Client: This site on a phosphoesterase from Mycoplasmatota mixes aromatic side chains, charged loops and a strand with backbone groups available for hydrogen bonding. How does a small binder cover the greasy parts while satisfying the polar ones?

The target sequence is: MLKKHGIVKILCISDIHGNKSLAEYILTNTEHDISLSMGDTELDDSWVKSHFTYAIAGNNDFSSSLGDYSIVKIFDYKIFMTHGHLFGGYNTLMNYELLLKATSKLDDINLFAFGHSHFPLFFNEQNNEKAFLNPGSITYPRFGSEPSFAIINLNIDNNKIEKVEFINPTKIKK

The starting minibinder is: MLRIYIPKKIFDEIKKEKEDLVEYLLDNGLITVKGENELTVELEFNLSKMSEEDWRAFTRFFRERVKVANEIDEELRRQ

Here is the predicted structure of the unmutated complex.
Amino acid sequence: MLKKHGIVKILCISDIHGNKSLAEYILTNTEHDISLSMGDTELDDSWVKSHFTYAIAGNNDFSSSLGDYSIVKIFDYKIFMTHGHLFGGYNTLMNYELLLKATSKLDDINLFAFGHSHFPLFFNEQNNEKAFLNPGSITYPRFGSEPSFAIINLNIDNNKIEKVEFINPTKIKK
Amino acid sequence: MLRIYIPKKIFDEIKKEKEDLVEYLLDNGLITVKGENELTVELEFNLSKMSEEDWRAFTRFFRERVKVANEIDEELRRQ
């Protein structure tokens, strides 16, 4: 069996908070191979499941049957998806050293994707294959950020993230 | 090297308020600006050469903004 080559584009959206039309716009108008929702959609599970490849529940997704986390495999690359509200608050989610400590027992994971803080961040040490991503919120940005989502270019031949792009969906021009 | 993407507005604020610190870090290769767009700047941090004091001085601004966000979020949840 031939091994797959090339770049997998991963569309990452979090903290939609009911902004269905903007989420639909992003999903329709952004080239991607896989889409991830890191929770707090406040939308019906049926909508979420039909529009995202993988999705988990956030702290404001009351009555959702989606799980609090998911482990996604893209060939040999493993992504741990969680909203992040169970990691002891915003201080941990915005602190590289605390994130490393909180995830130290999850050695077989390449990327931790989360949300909750509404603040776009990416951390990746070149000598450590463990990476951390928060795409921000498309609706309610915090900490002086703008509405945002992220696209990751994953190289499946070497399991490295080659590019991270943060995009403000309210500024996409014709 | 640690790759970090942060909001451009936050980096611009740090540059404005901590000009001497940022110039020191850039001039000594402790941080490098790898690229930017309208939303974010890509930084590389040389943690092996950077003192804990330099790291904490740069990141203190983020921690203060985290506190403000927590206070706002807690107020909204009291409803």
């Amino acid at each position: 069996m031939l091994k797959k080559h090339g770049i997998v584009k991963i569309l990452c959206i979090s903290d939609i908070h009911g902004n269905k039309s903007l989420a639909e716009y992003i999903l329709t108008n952004t080239e991607h191979d896989i889409s991830l929702s890191m929770g707090d959609t406040e939308l019906d599970d049926s909508w979420v499941k039909s529009h995202f490849t993988y999705a988990i529940a956030g702290n404001n997704d009351f009555s959702s049957s989606l799980g609090d986390y998911s482990i996604v495999k893209i060939f040999d690359y493993k992504i741990f998806m969680t909203h992040g509200h169970l990691f002891g608050g915003y201080n941990t989610l915005m602190n590289y050293e605390l994130l490393l400590k909180a995830t130290s027992k999850l050695d077989d994971i390449n990327l931790f994707a989360f949300g909750h803080s509404h603040f776009p961040l990416f951390f990746n040490e070149q000598n450590n294959e463990k990476a951390f991503l928060n795409p921000g919120s498309i609706t309610y940005p915090r900490f002086g950020s703008e509405p945002s989502f992220a696209i990751i270019n994953l190289n499946i031949d070497n399991n490295k993230i080659e590019k991270v792009e943060f995009i403000n969906p309210t500024k996409i021009k014709k | 090297m640690l790759r970090i993407y942060i909001p451009k507005k936050i980096f611009d604020e740090i540059k404005k308020e901590k000009e001497d610190l940022v110039e020191y870090l850039l001039d000594n290769g402790l941080i490098t600006v790898k690229g930017e767009n309208e939303l974010t700047v890509e930084l590389e941090f040389n943690l092996s050469k950077m003192s804990e004091e330099d790291w904490r001085a740069f990141t203190r601004f983020f921690r203060e903004r985290v506190k403000v966000a927590n206070e706002i979020d807690e107020e909204l949840r009291r409803q």

Consultant: It starts by pairing its first strand with the target's strand at Phe122 and Asn124, while its helix 3 lies against the target's Met94 and Phe143. The binder has 79 residues, so any higher number belongs to the target. All structures and binding changes here are computational predictions, not observations. Each mutant is compared with the baseline, the best design up to that point.

Client: What does Asn70Gly, in helix 3, do?

Consultant: It is computed to be neutral, so the baseline stays. Asn70 rests against the target's Tyr90, whereas glycine only grazes Phe143. The amide seems to contribute little in this setting.

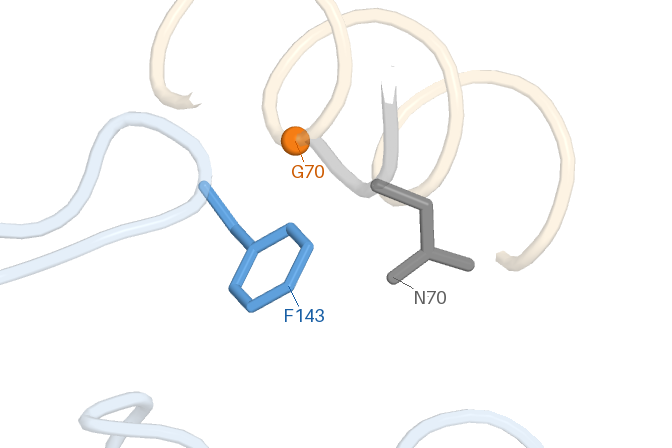
Asn70Gly near target Phe143, with the old binder laid onto the new pose; in close-ups, old side chains are gray, new ones orange and target residues blue. In every panel, a dashed line is a polar contact in that particular model; some don't hold up in repeat predictions, and the text doesn't count them.

Client: And Tyr5Asn + Pro7Tyr + Lys9Asn, in strand 1 and helix 1?

Consultant: That mutant is computed to be unfavorable and is set aside. In the baseline, Tyr5 covers the target's Phe122, Val164 and Phe166, Pro7 meets Phe119, Pro120 and Ser145, and Lys9 forms a salt bridge with Glu146. The mutant has no reliable placement. Lost nonpolar cover, a bulky ring replacing proline or the missing charge could each contribute.

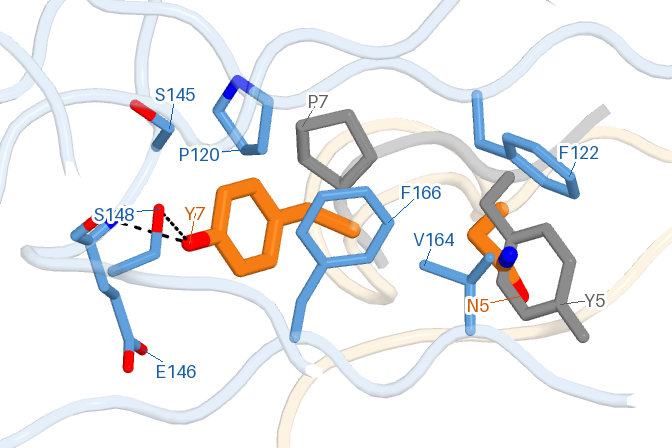
Tyr5Asn and Pro7Tyr with target Pro120, Phe122, Glu146 and Phe166.

Client: What about Tyr5Val + Thr40Tyr + Arg63Met?

Consultant: This combination is computed to be favorable and becomes the baseline. Val5 gives up Val164 but keeps the backbone bond to Phe122 and contact with both phenylalanines. On strand 3, Tyr40 reaches Pro120 as well as Phe166. In helix 3, Met63 settles against Asn91 and Met94, where arginine only brushed Asn91, and Phe62 also gains Met94. Better nonpolar coverage plausibly outweighs the contacts that binder Asn37 and Leu39 lose around Phe166, though no single substitution can be credited.

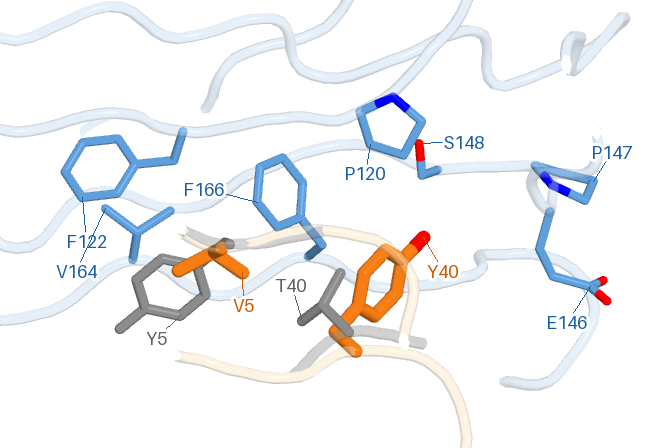
Tyr5Val and Thr40Tyr with target Pro120, Phe122, Val164 and Phe166.

Client: How does Ile4Asn + Arg56Glu + Val66Ile fare?

Consultant: It is computed to be strongly unfavorable and is dropped. Position 4, in strand 1, still touches Phe123, and position 66 still meets Met94, Phe119 and Phe143. Neither residue at 56 has a lasting target contact. A polar amide against Phe123 may be costly, and binder Phe62 loses Met94, but the cause is not isolated.

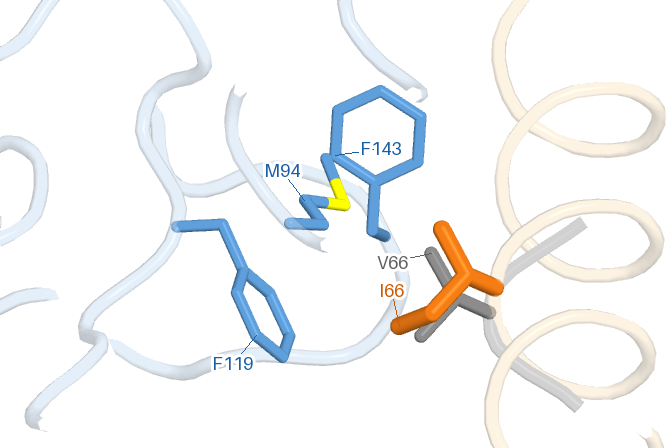
Val66Ile with target Met94, Phe119 and Phe143.

Client: Take Met1Ile + Leu2Ala + Arg3Trp + Ile6Gln, at the N-terminus.

Consultant: The set is computed to be very unfavorable, leaving the baseline unchanged. Met1 normally bonds to Gln126 through its backbone, Leu2 lies against Tyr96, and Arg3 hydrogen-bonds to Asn124 and the backbone of Ile161; Ile6 is marginal. No dependable pose emerges. Alanine offers less surface and tryptophan lacks arginine's flexible array of donors, so the strand may lose several supports together.

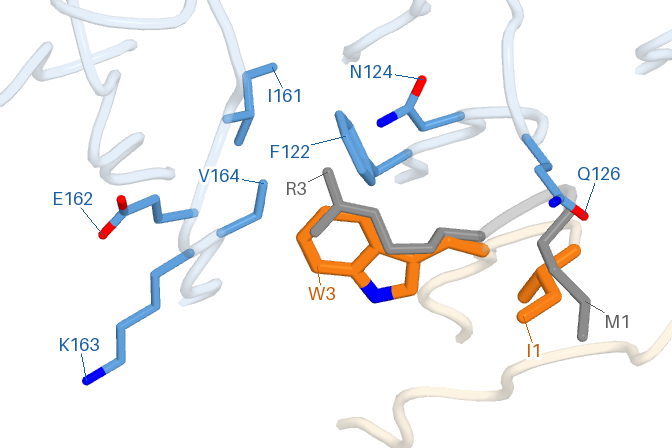
Arg3Trp and Met1Ile with target Phe122, Asn124, Gln126 and Ile161.

Client: What does Ile4Val do alone?

Consultant: It is computed to be favorable, and it is carried forward. Both residues sit against Phe123, so the contacts do not explain the gain. Valine keeps the beta-branching that suits a strand, and one carbon fewer may ease the fit.

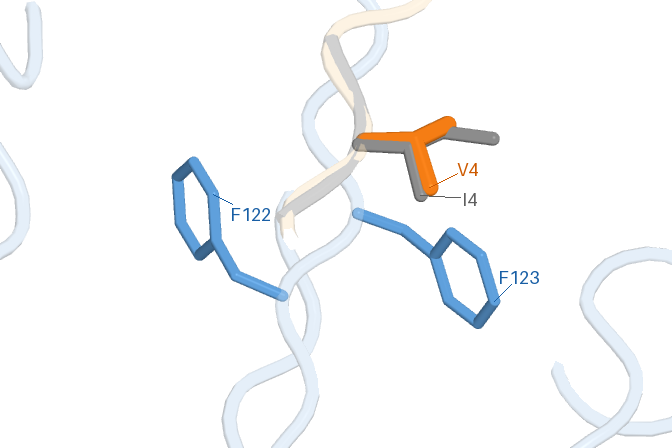
Ile4Val beside target Phe122 and Phe123.

Client: And Arg3Lys + Val4Met + Tyr40Asp + Asn70Asp?

Consultant: Together they are computed to be highly unfavorable, and none is kept. The complex becomes uncertain, so only the old contacts can guide us. Lysine may not reproduce Arg3's hydrogen bonds, methionine is longer than Val4 against Phe123, and aspartate removes the ring covering Pro120 and Phe166. Asn70, which in this baseline bonds to Arg142, also changes charge.

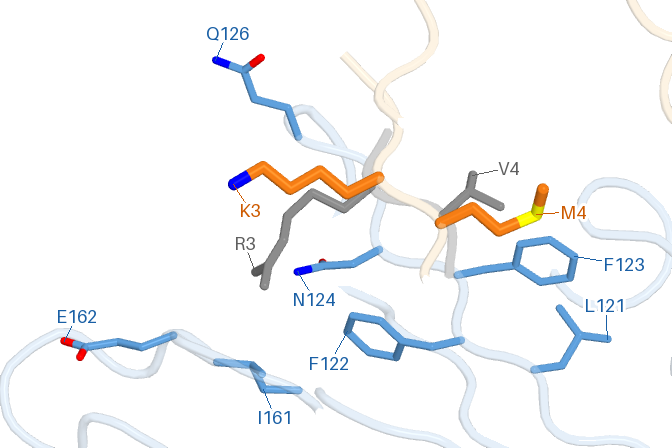
Arg3Lys and Val4Met with target Phe122, Phe123, Asn124 and Ile161.

Client: How about Val4Ser + Val5Met + Leu39Tyr + Met63Phe?

Consultant: This mutant is computed to be markedly unfavorable and is discarded. It has no trustworthy docking position. Both valines facing the target's Phe122 and Phe123 are gone, while rigid rings replace Leu39 beside Glu146 and Met63 beside Met94. Weaker strand pairing or crowding could be responsible.

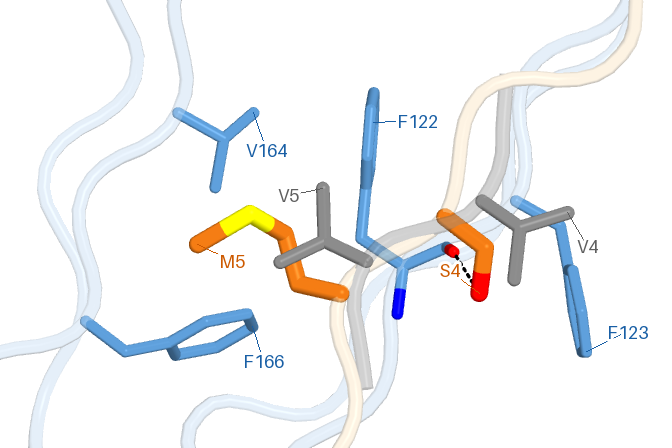
Val5Met and Val4Ser with target Phe122, Phe123, Val164 and Phe166.

Client: What happens with Arg3Tyr + Ile10Leu + Arg77Ala?

Consultant: The result is computed to be strongly unfavorable, so the baseline holds. Its binding mode is unresolved. Ile10 and Arg77 only skim Phe143 and Pro141, respectively, which makes Arg3, with its bonds to Asn124 and Ile161, the likeliest loss. That remains an inference, since arginine is not replaced alone.

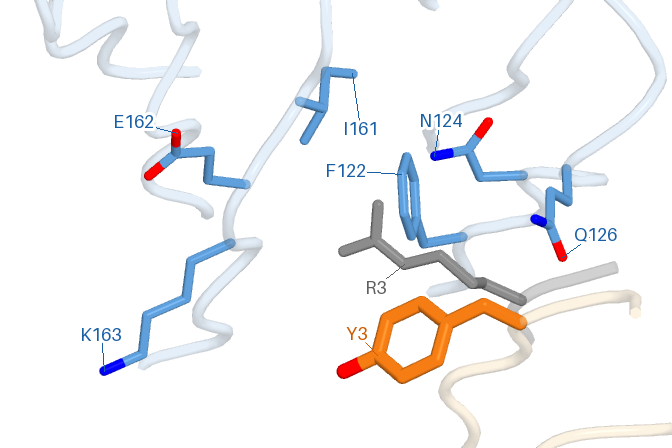
Arg3Tyr with target Phe122, Asn124, Gln126 and Ile161.

Client: And Leu2His + Arg3Lys + Val66Thr + Asn70Phe?

Consultant: These are computed to be very unfavorable and are left behind. No convincing arrangement is predicted. Polar groups replace Leu2 against Tyr96 and Phe123, and Val66 against Met94, Phe119 and Phe143. Phenylalanine cannot make Asn70's side-chain hydrogen bond, and Arg3 is replaced, so several explanations compete.

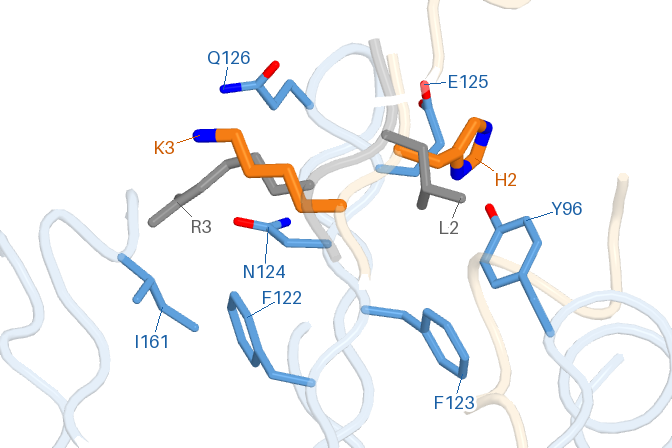
Arg3Lys and Leu2His with target Tyr96, Phe123, Asn124 and Ile161, the mutant laid onto the earlier design's pose.

Client: What of Val5Met + Phe62Val + Met63Ser?

Consultant: This trio is computed to be unfavorable by a wide margin and is not adopted. Met5 keeps the strand bond and adds Val164, but in helix 3, Val62 loses Met94 and Ser63 hardly reaches it. Binder Trp55 also loses its hydrogen bond to Glu97, and binder Glu52 comes near that like charge. Uncovering Met94 probably costs more than the strand gains.

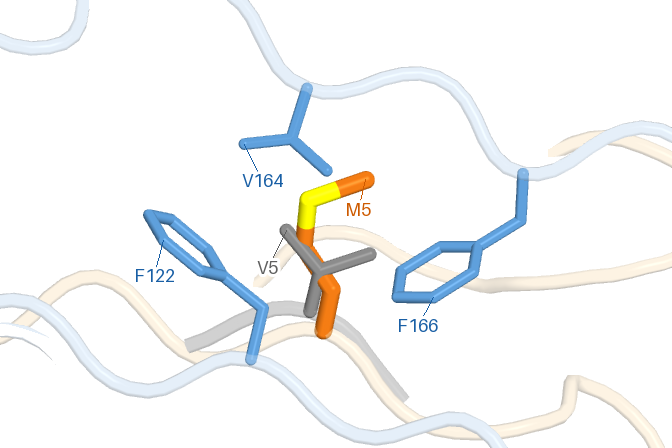
Val5Met with target Phe122, Val164 and Phe166.

Client: What does Asp73Gln, in helix 3, do alone?

Consultant: It is computed to be unfavorable, so aspartate stays in this baseline. Asp73 hydrogen-bonds to the backbone of Phe143 and Gly144, while glutamine bonds to that of Pro141 and Phe143. The longer, neutral side chain may fit the loop less well in this pose.

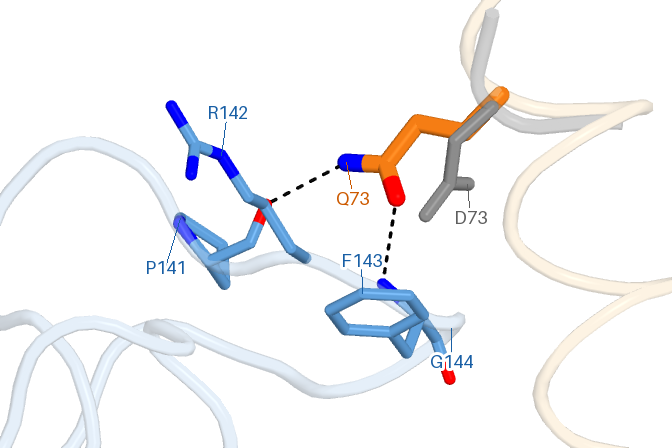
Asp73Gln with target Pro141, Arg142, Phe143 and Gly144.

Client: And Thr59Arg + Val66Ala + Ile72Glu + Asp73Gln, all in that helix?

Consultant: The group is computed to be favorable and forms the new baseline. Gln73 now bonds to the backbone of Phe143, Gly144 and Ser145 and lies against Arg142, while Asn70 gains a bond to the Phe143 backbone. Ala66 keeps only Phe143 of valine's partners, Arg59 brushes Asn95 and Glu97, and position 72 makes no persistent contact. Perhaps the smaller alanine lets the helix sit differently against the loop. Since Asp73Gln alone is unfavorable, its companions evidently matter.

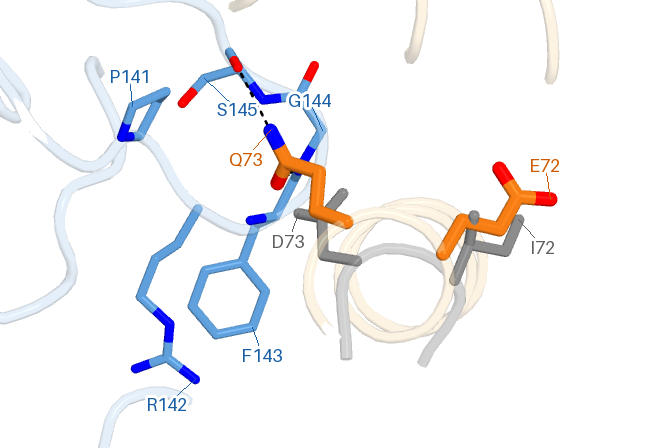
Asp73Gln and Ile72Glu with the target loop from Pro141 to Ser145.

Client: How does Val4Leu compare?

Consultant: It is computed to be strongly unfavorable, and valine is retained. Leucine still touches Phe123, so contacts alone give no explanation. Valine also outranks isoleucine, which suggests a tight space that prefers a small, beta-branched residue.

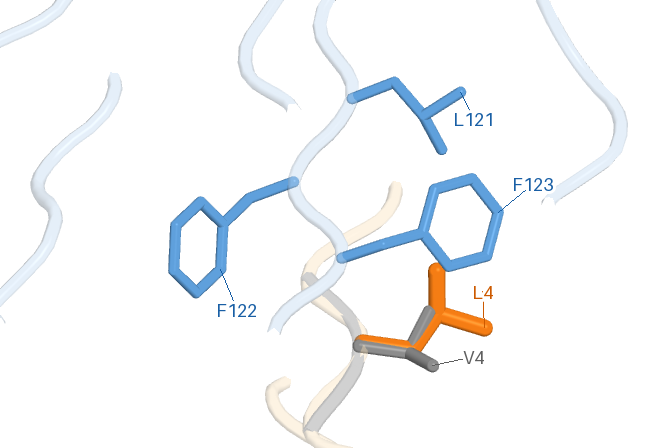
Val4Leu with target Leu121, Phe122 and Phe123.

Client: What about Leu39Ser, in the loop before strand 3?

Consultant: That substitution is computed to be favorable and joins the baseline. Leucine merely leans on the target's Glu146, whereas serine hydrogen-bonds to it. A small hydroxyl probably suits this acidic neighbor better than a hydrocarbon does.

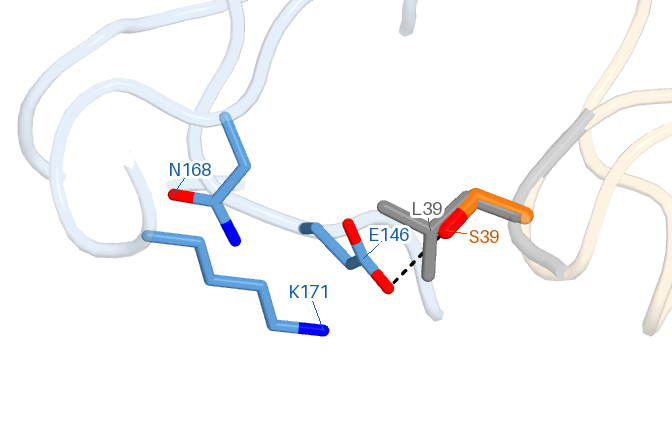
Leu39Ser with target Glu146, Asn168 and Lys171.

Client: And Ile10Val + Tyr40Phe + Gln73Asn + Glu74Asp?

Consultant: This mutant is computed to be highly unfavorable and is passed over. Val10 keeps Phe119, Phe40 adds Ser148 and Ile167, and Asp74 loses only a faint touch on Arg142. The shorter Asn73, however, trades glutamine's backbone bonds for a bond to Arg142 and contact with Tyr90. Binder Asn70 and Arg77 lose their bonds to the loop backbone too. That lost network is the likeliest cost, despite a new salt bridge from Arg59 to Glu97.

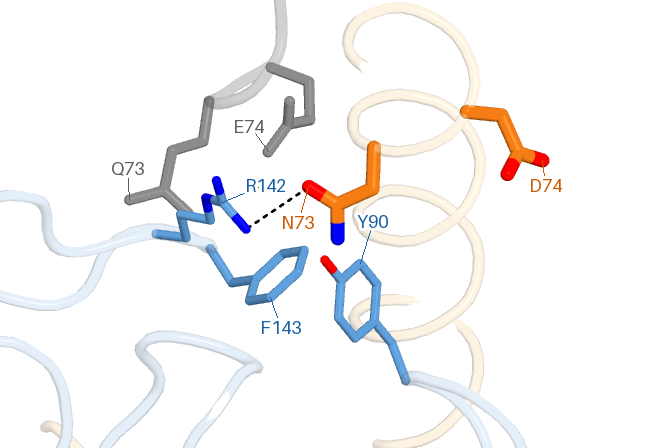
Gln73Asn and Glu74Asp with target Tyr90, Arg142 and Phe143, the old binder laid onto the new pose.

Client: What does Leu47Phe, in a binder loop, do?

Consultant: It is computed to be strongly unfavorable, so leucine remains. Phenylalanine presses on Tyr96, which leucine scarcely reaches, and Arg59 gains a salt bridge with Glu97. These contacts do not explain the loss; the larger ring might strain the binder's own packing.

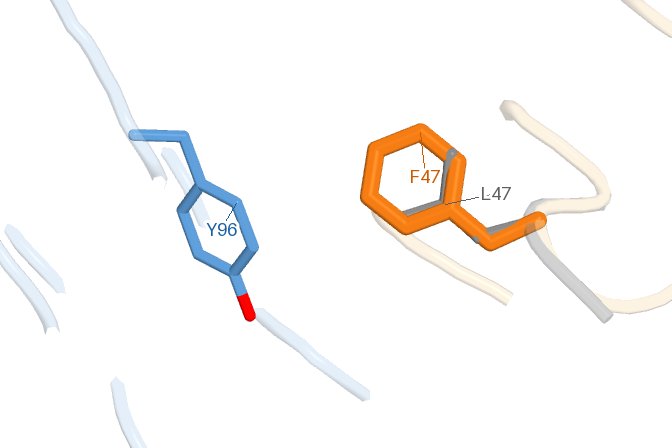
Leu47Phe beside target Tyr96.

Client: Which design is best overall, and what does this target want?

Consultant: The best carries Ile4Val + Tyr5Val + Leu39Ser + Thr40Tyr + Thr59Arg + Arg63Met + Val66Ala + Ile72Glu + Asp73Gln. It is predicted to bind far better than the start, with a confidently modelled interface.

Its sequence is: MLRVVIPKKIFDEIKKEKEDLVEYLLDNGLITVKGENESYVELEFNLSKMSEEDWRAFRRFFMERAKVANEEQEELRRQ

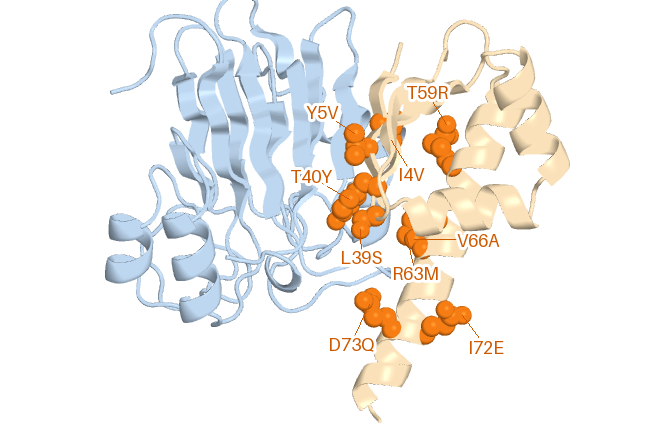
The final complex, with the target pale blue, the binder pale orange and side chains that differ from the start as orange spheres.

Consultant: The predictions favor a binder strand paired with the target's Phe122, Asn124 and Gln126, carrying Leu2 against Tyr96, Arg3 bonded to Asn124 and Ile161, and compact valines at 4 and 5. They favor nonpolar cover from binder Pro7 and Ile10 on Phe119, Tyr40 on Pro120 and Phe166, and Phe62 and Met63 on Met94. At the polar margins, they favor Ser39 bonding to Glu146, Trp55 to Glu97, and Asn70, Gln73 and Arg77 to the loop backbone from Pro141 to Ser145. Gln73 is favored only in the company of Arg59, Ala66 and Glu72.

The clearest things to avoid are leucine at 4 and phenylalanine at 47. On less direct evidence, from combined substitutions, the predictions also disfavor replacing Arg3, putting polar residues at 4, shrinking 62 and 63, and shortening Gln73.